# Fitting a Minibinder to a Response Regulator Receiver Domain

The starting design was a helical minibinder of 63 residues that lay with its second and fourth helices against the target, a response regulator receiver domain-containing protein from Paucidesulfovibrio. All structures described here were computed, so every effect on binding is a prediction rather than a measurement.

Target sequence: MNRNEIMILIVDRNPHVREFLGREFRSRGFGICAAGSAEAMRCRLASSTRPDLVILDPDLPPYGEDALLGELCSAHPDLPLVLHGHGVGDYSCPGPGVIELVEKSGRTDALGAAVDRALWRASRRTDAL

Starting design: MSVEEKIEEFKEIVGKKGPSFGEFFEEEFEEFLESGKFESEEDKEEALERFLKDFIEAFFLLN

Predicted starting complex, target first:
Amino acid sequence: MNRNEIMILIVDRNPHVREFLGREFRSRGFGICAAGSAEAMRCRLASSTRPDLVILDPDLPPYGEDALLGELCSAHPDLPLVLHGHGVGDYSCPGPGVIELVEKSGRTDALGAAVDRALWRASRRTDAL
Amino acid sequence: MSVEEKIEEFKEIVGKKGPSFGEFFEEEFEEFLESGKFESEEDKEEALERFLKDFIEAFFLLN
């Protein structure tokens, strides 16, 4: 799958973080959309141009982190998810979906690698039909 | 410390710790200055303080 055919949804409460990450991954050839709240994320996921991967900082008030992740994994089990935040190493997907965990560090190389891994893992699941 | 001095200090810190974010900040800062319509020096200083505060917060949250 060519990167220019891949749409990434960036979900982070901070608008400058969203914009920075969007520029970083757009420069890597991805299509980018963004959401600053759980409601905005849900609207974007319900749209006709559904993303191929979500980068999510689960610290997205007013939601509890476990509730938001459970909702995503239940409603969108085929959508690969990359958690990008502080202290995310303890998270686990409550279902069979693809999830990668990345600690925020101010560098995007680890995040980029996790995005590539998540896309590859997701493609393996669809290829197993 | 003037807001201009604070901005230069922030550029130095970010350039060492997050050079990609530093480039992003400098591009956004240039656009902010070019698009800004400031009625007074007081209005400009206030807008710059807010601009800087927002980017410091974003850098902190990203790290």

On binder helix 2, Ser20 and Phe21 rested against target Phe20, while Phe24 lay across target His16, Glu19, Phe20 and Arg23. Binder Glu27 and Glu28 formed salt bridges with that arginine, although Glu28 also sat near the like charge of target Glu19.

On helix 4, binder Phe55 and Ala58 met target His16, and Leu61 touched target Asn14 and made a backbone hydrogen bond to His86. Binder Leu62 nestled against target Val17, Phe20 and Gly106, bonding backbone to backbone with Ser105 and Gly106. Each new design was made from, and compared with, the best one so far, called the template.

## The helices facing target His16, Phe20 and Arg23

Design 1 put leucine in place of binder Glu27, alanine in place of Glu28, isoleucine in place of Glu57 and methionine in place of Asn63. It was a far poorer predicted binder, with no reliable placement on the target. Removing both acidic partners of target Arg23 was a plausible cause, since the other two positions had only grazed the target.

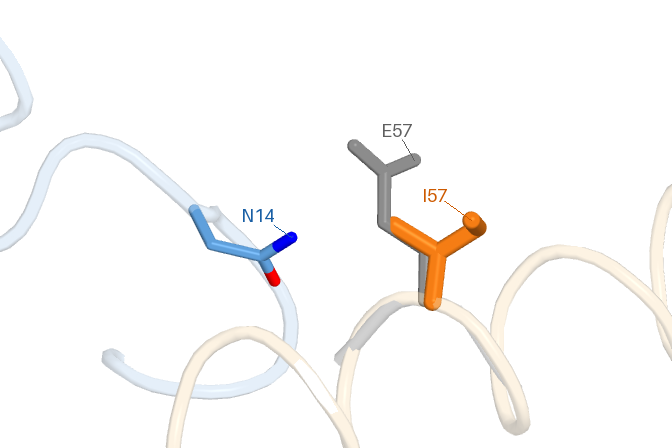
Isoleucine in place of Glu57 near target Asn14, overlaid on the template's pose, with the old side chain gray, the new one orange and the target residue blue. Only one of the repeated predictions is pictured each time, with dashes for its possible hydrogen bonds; some don't hold up in repeat predictions, and the text doesn't count them.

Design 2 carried isoleucine in place of binder Phe21, glutamine in place of Phe24, and lysine in place of both Phe55 and Phe60. These mutations were predicted to diminish binding greatly, and no convincing complex emerged. Three of the lost rings had covered target His16 and Phe20, a surface that smaller or more polar side chains probably buried less well.

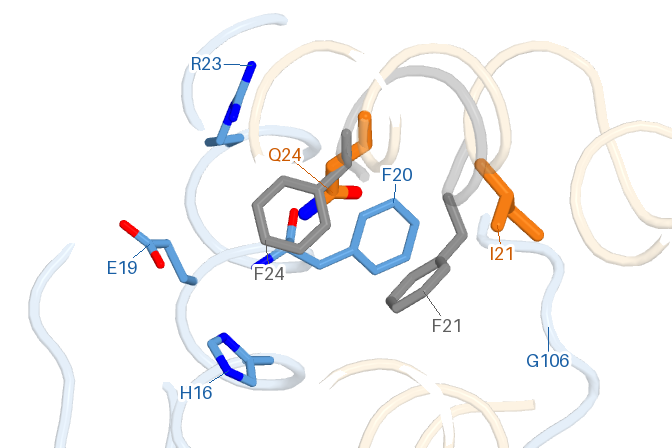
Glutamine in place of Phe24 and isoleucine in place of Phe21, overlaid on the template's pose beside target His16, Glu19, Phe20 and Arg23.

In design 3, the binder received aspartate in place of both Glu28 and Glu57, tyrosine in place of Ala58 and phenylalanine in place of Leu61. The result was a much poorer predicted binder whose position was uncertain. The new rings may have crowded target His16 and Asn14, though no mutation was tested separately.

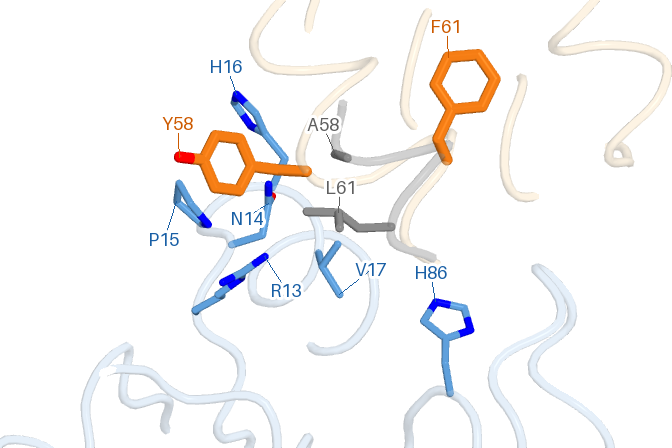
Tyrosine in place of Ala58 and phenylalanine in place of Leu61, overlaid on the template's pose near target Asn14, His16 and His86.

Design 4 had only histidine in place of binder Phe55, which was predicted to diminish binding sharply. Phenylalanine had lain against target His16, whereas the variant found no dependable fit. Histidine is also aromatic but is smaller and more polar, suggesting that this site needed a hydrophobic ring.

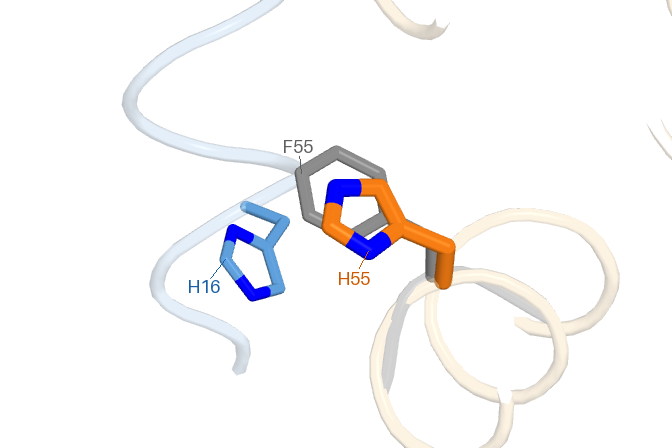
Histidine in place of Phe55, overlaid on the template's pose beside target His16.

With methionine in place of binder Phe24, asparagine in place of Ala58, glutamine in place of Leu61 and leucine in place of Asn63, design 5 was a far poorer predicted binder. It could not be placed with confidence. Losing the broad Phe24 ring while adding polar groups beside target His16 and Asn14 may have loosened both helices.

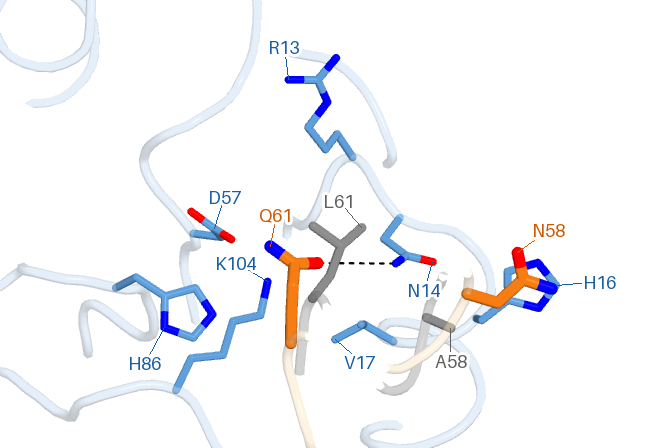
Glutamine in place of Leu61 and asparagine in place of Ala58, with target residues including Asn14, His16, His86 and Lys104.

Design 6 combined methionine in place of binder Phe21, isoleucine in place of Glu28, threonine in place of Phe55 and glutamine in place of Leu62. The set was predicted to diminish binding severely and left the pose unresolved. Position 55 had already proved sensitive, and a polar glutamine probably also suited target Val17 and Phe20 less well than leucine had.

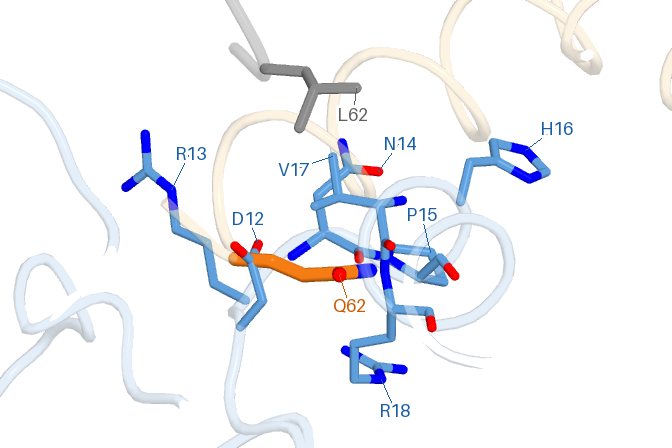
Glutamine in place of Leu62, overlaid on the template's pose with target residues Asp12 through Arg18.

## The target loop around Gly106

Histidine in place of binder Asn63 made design 7 a poorer predicted binder. The terminal asparagine had only brushed target His86 and Lys104 through Gly106, while histidine pressed against Ser105 and Gly106. Closer contact thus brought no benefit, and the contacts alone did not explain the decline.

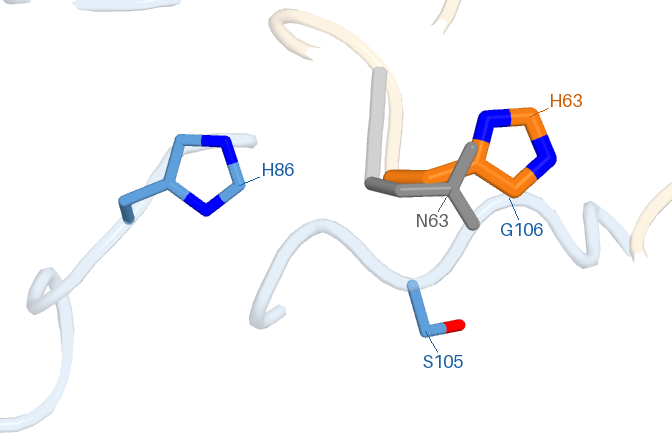
Histidine in place of Asn63, with target His86, Ser105 and Gly106.

Serine in place of binder Gly18, the sole mutation in design 8, was predicted to boost binding. This loop glycine had made no lasting contact, but serine touched target Gly106 and hydrogen-bonded to its backbone. A target glycine leaves its backbone accessible, which probably suited a small polar partner. This design became the template.

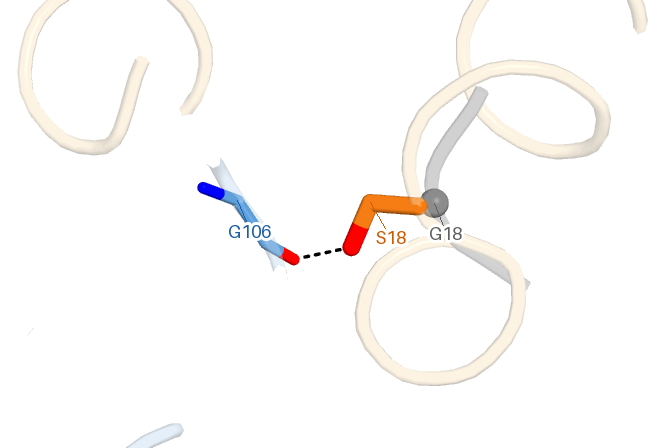
Serine in place of Gly18, beside target Gly106.

## The His16 patch and the binder's outer surface

Design 9 placed phenylalanine where binder Ala58 had been and was a much poorer predicted binder. Alanine had fitted against target His16, but the binder now adopted a different pose, with the new ring against target Met1, Asp116, Leu119 and Trp120. The original site apparently lacked room for so large a side chain.

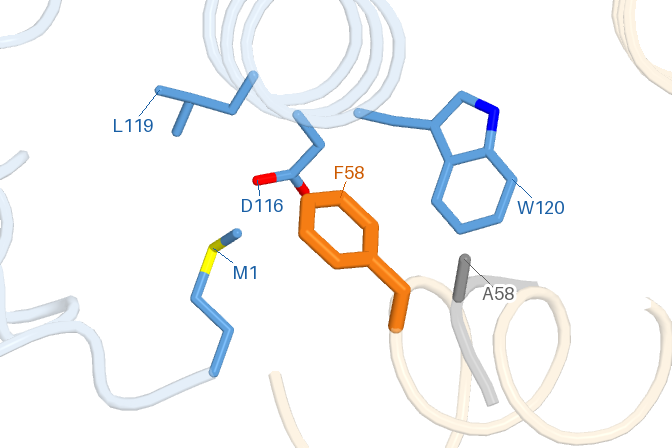
Phenylalanine in place of Ala58, with the earlier binder overlaid on the new pose near target Met1, Asp116, Leu119 and Trp120.

Design 10 introduced leucine in place of binder Phe21, serine in place of Ala58, tyrosine in place of Phe60 and glutamine in place of Asn63. Together they were predicted to diminish binding greatly, leaving no trustworthy pose. Although each was chemically modest, the set altered the partners of target Phe20 and His16, as well as an asparagine that in this template bonded to the backbone of target Gly106.

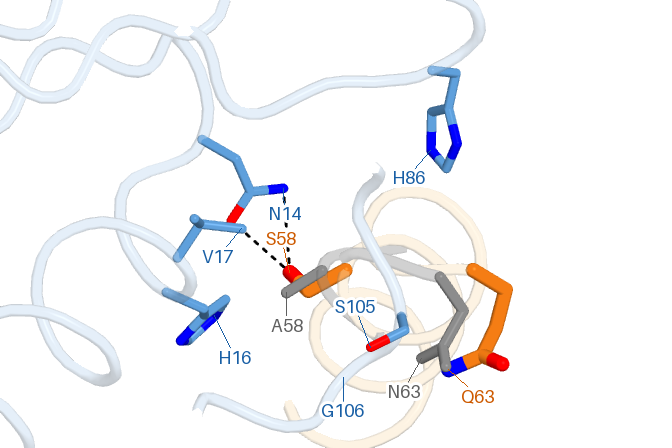
Serine in place of Ala58 and glutamine in place of Asn63, with target residues including His16, His86 and Gly106.

Tyrosine in place of binder Glu27 and asparagine in place of Phe55 made design 11 a far poorer predicted binder. It had no well-defined position, probably because it gave up both a salt bridge to target Arg23 and the hydrophobic cover over His16.

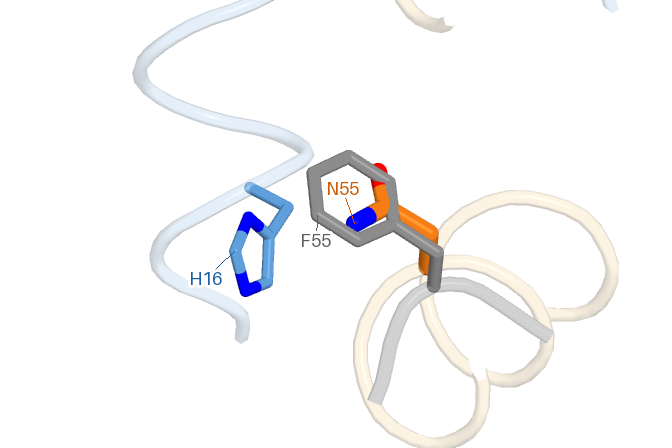
Asparagine in place of Phe55, with target His16.

In design 12, asparagine in place of binder Asp43 left predicted binding essentially unchanged. Neither residue at this loop position engaged the target steadily, so the charge seemed unimportant. The mutation was not kept.

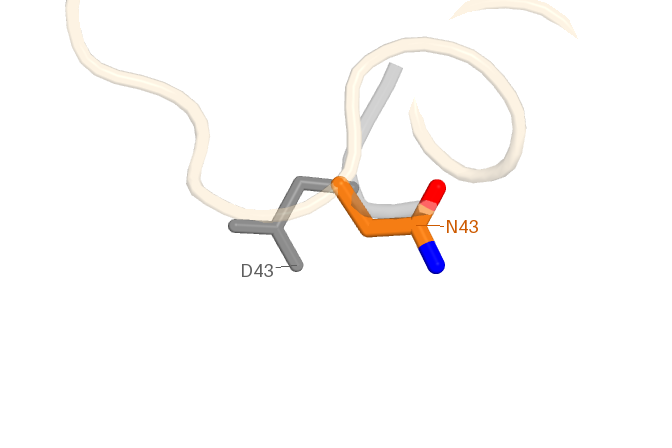
Asparagine in place of Asp43, with no target residue near enough to show.

Design 13 paired glutamine in place of binder Glu27 with valine in place of Ala58. The pair was predicted to diminish binding steeply, and the binder's placement became unreliable. Neutral glutamine could not keep the salt bridge to target Arg23, and branched valine may have crowded His16. Either could have been responsible.

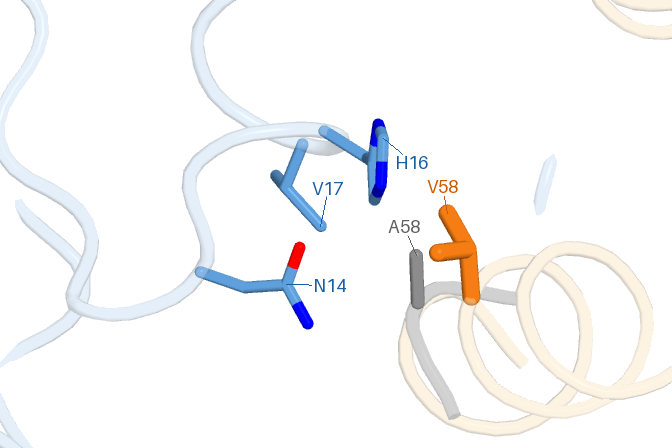
Valine in place of Ala58, with target Asn14, His16 and Val17.

## From the central helices to the rim at target Arg107 and Thr108

Design 14 had glutamate in place of binder Ser20, glutamine in place of Lys53, leucine in place of Phe59 and alanine in place of Leu61. It was a better predicted binder. Serine had touched only target Phe20, whereas the longer glutamate also reached target Glu24 and Thr108. It formed a salt bridge with target Arg28, hydrogen bonds to Thr108 and its backbone, and a backbone hydrogen bond to Arg23. These gains may have outweighed repulsion from target Glu24.

Binder Ala61 still touched target Asn14, with its backbone bond now going to Lys104 instead of His86. Positions 53 and 59 had no steady contact before or after. Glu20 offered the most visible explanation but was not tested alone, and all four mutations entered the template.

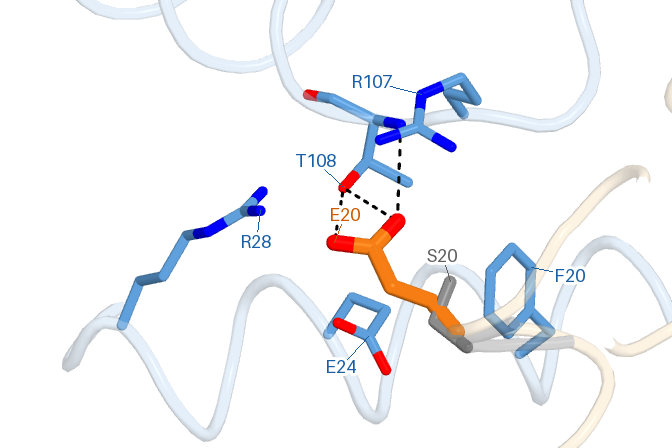
Glutamate in place of Ser20, with target Phe20, Glu24, Arg28, Arg107 and Thr108.

Design 15 repeated histidine in place of binder Phe55 on this template, and it was again predicted to diminish binding greatly. Histidine still touched target His16, but binder Ala58 lost its contact with His16, Ala61 with Asn14, and Glu20 its salt bridge with Arg28. Phe55 therefore seemed to help seat the whole interface.

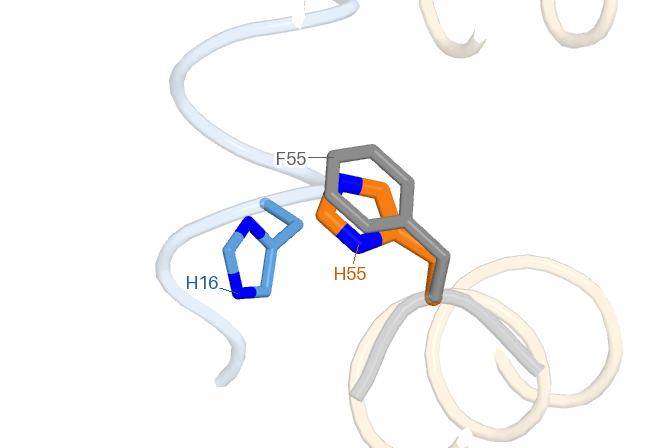
Histidine in place of Phe55, beside target His16.

Lysine in place of binder Glu20 and proline in place of Glu57 gave design 16, a much poorer predicted binder with no credible pose. Lysine brought a positive charge to a position that had paired with target Arg28, and proline, lacking a backbone amide hydrogen, may have distorted helix 4.

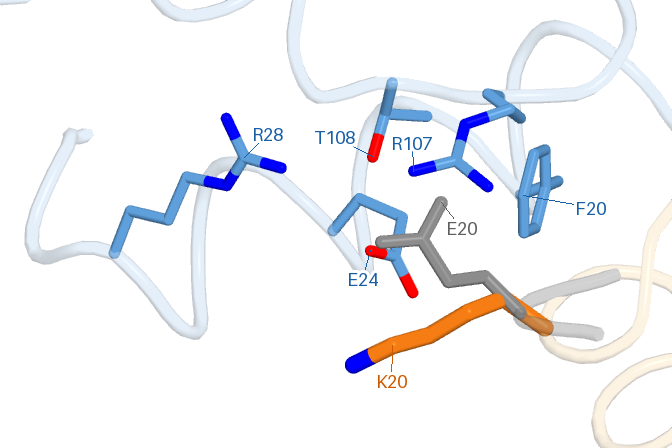
Lysine in place of Glu20, with target Phe20, Glu24, Arg28, Arg107 and Thr108.

In design 17, alanine in place of binder Ser18 and proline in place of Glu20 were predicted to diminish binding severely. The new residues still touched target Gly106 and Phe20, respectively, but the hydrogen bonds and salt bridge from these positions vanished. A backbone bond to target His86 also passed from binder Asn63 to Ala61. Nonpolar contact alone seemed insufficient at this rim, although proline may also have strained the backbone.

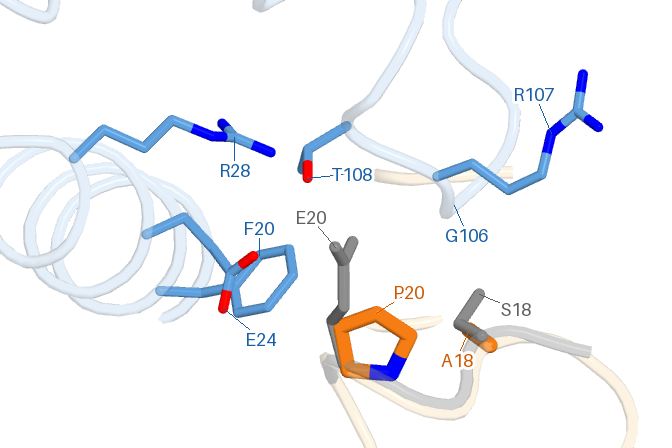
Proline in place of Glu20 and alanine in place of Ser18, with target residues including Phe20, Arg28, Gly106 and Thr108.

Design 18, with aspartate in place of binder Glu45 and serine in place of Asn63, was a better predicted binder and became the template. Position 45 had no steady target contact either way, and Ser63 only skimmed the target, losing asparagine's backbone bond to His86. Binder Lys17 gained a backbone hydrogen bond to target Arg107, while Glu20 lost its salt bridge to Arg28 and its hydrogen bonds to Thr108. This exchange did not clearly explain the gain, but it suggested that those particular Glu20 bonds were dispensable.

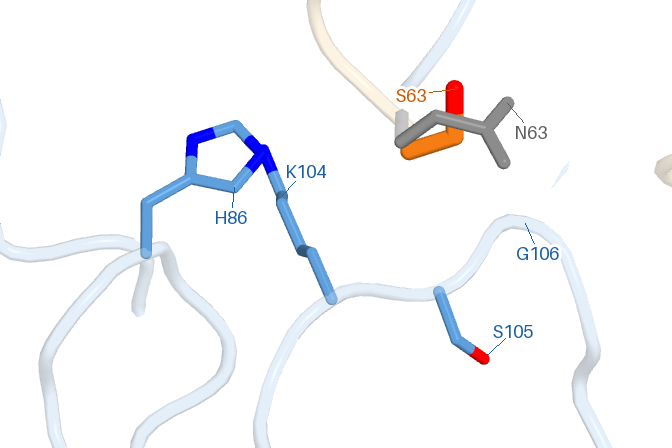
Serine in place of Asn63, with target His86, Lys104, Ser105 and Gly106.

Alanine in place of binder Val14, in helix 1, left design 19 a comparable predicted binder. Neither side chain held a target contact. Binder Glu20 gained a salt bridge with target Arg107 and a bond to the Thr108 backbone, while binder Lys16 and Lys17 lost their backbone bonds to Arg107 and Phe24 left target His16. These shifts may have offset one another, and the template was retained.

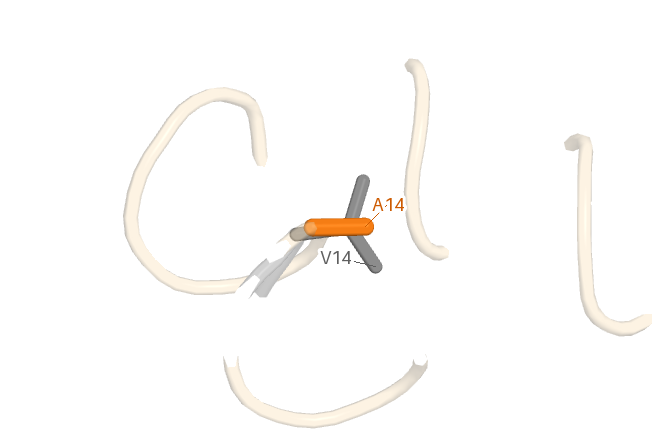
Alanine in place of Val14, with no target residue near enough to show.

## The interface as a whole

Design 18 was the best overall, a far better predicted binder than the starting design. It carried the new residues Ser18, Glu20, Asp45, Gln53, Leu59, Ala61 and Ser63, and its interface was modelled with confidence.

Final design: MSVEEKIEEFKEIVGKKSPEFGEFFEEEFEEFLESGKFESEEDKDEALERFLQDFIEALFALS

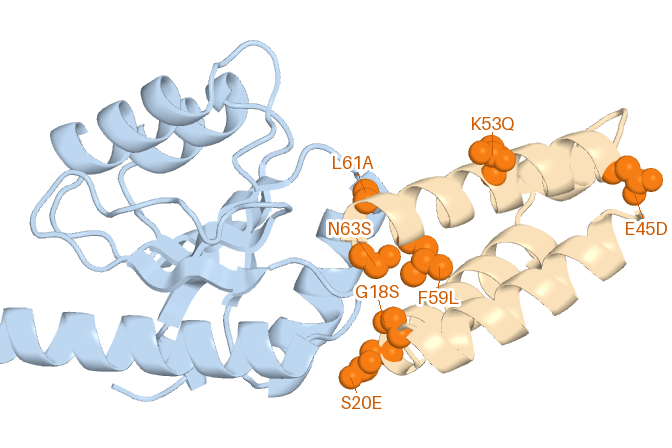
The final complex, with the target pale blue, the binder pale orange and side chains that differ from the start as orange spheres.

The predictions favored a hydrophobic center over target His16, Val17 and Phe20, supplied by binder Phe21, Phe24, Phe55 and Leu62, with a small alanine at position 58 and an acidic Glu27 facing target Arg23. The evidence was most direct for positions 55 and 58, as the others changed only in combinations. At the rim, they favored a small hydrogen-bonding serine at binder position 18, against target Gly106, with the neighboring binder backbone meeting Arg107. Glutamate at 20, alanine at 61 and serine at 63 were favored as members of groups.

The changes to avoid, by these predictions, were polar replacements for binder Phe55, bulk at position 58 and histidine at 63. Less certainly, the same applied to removing the charge at 27 and to placing lysine or proline at 20.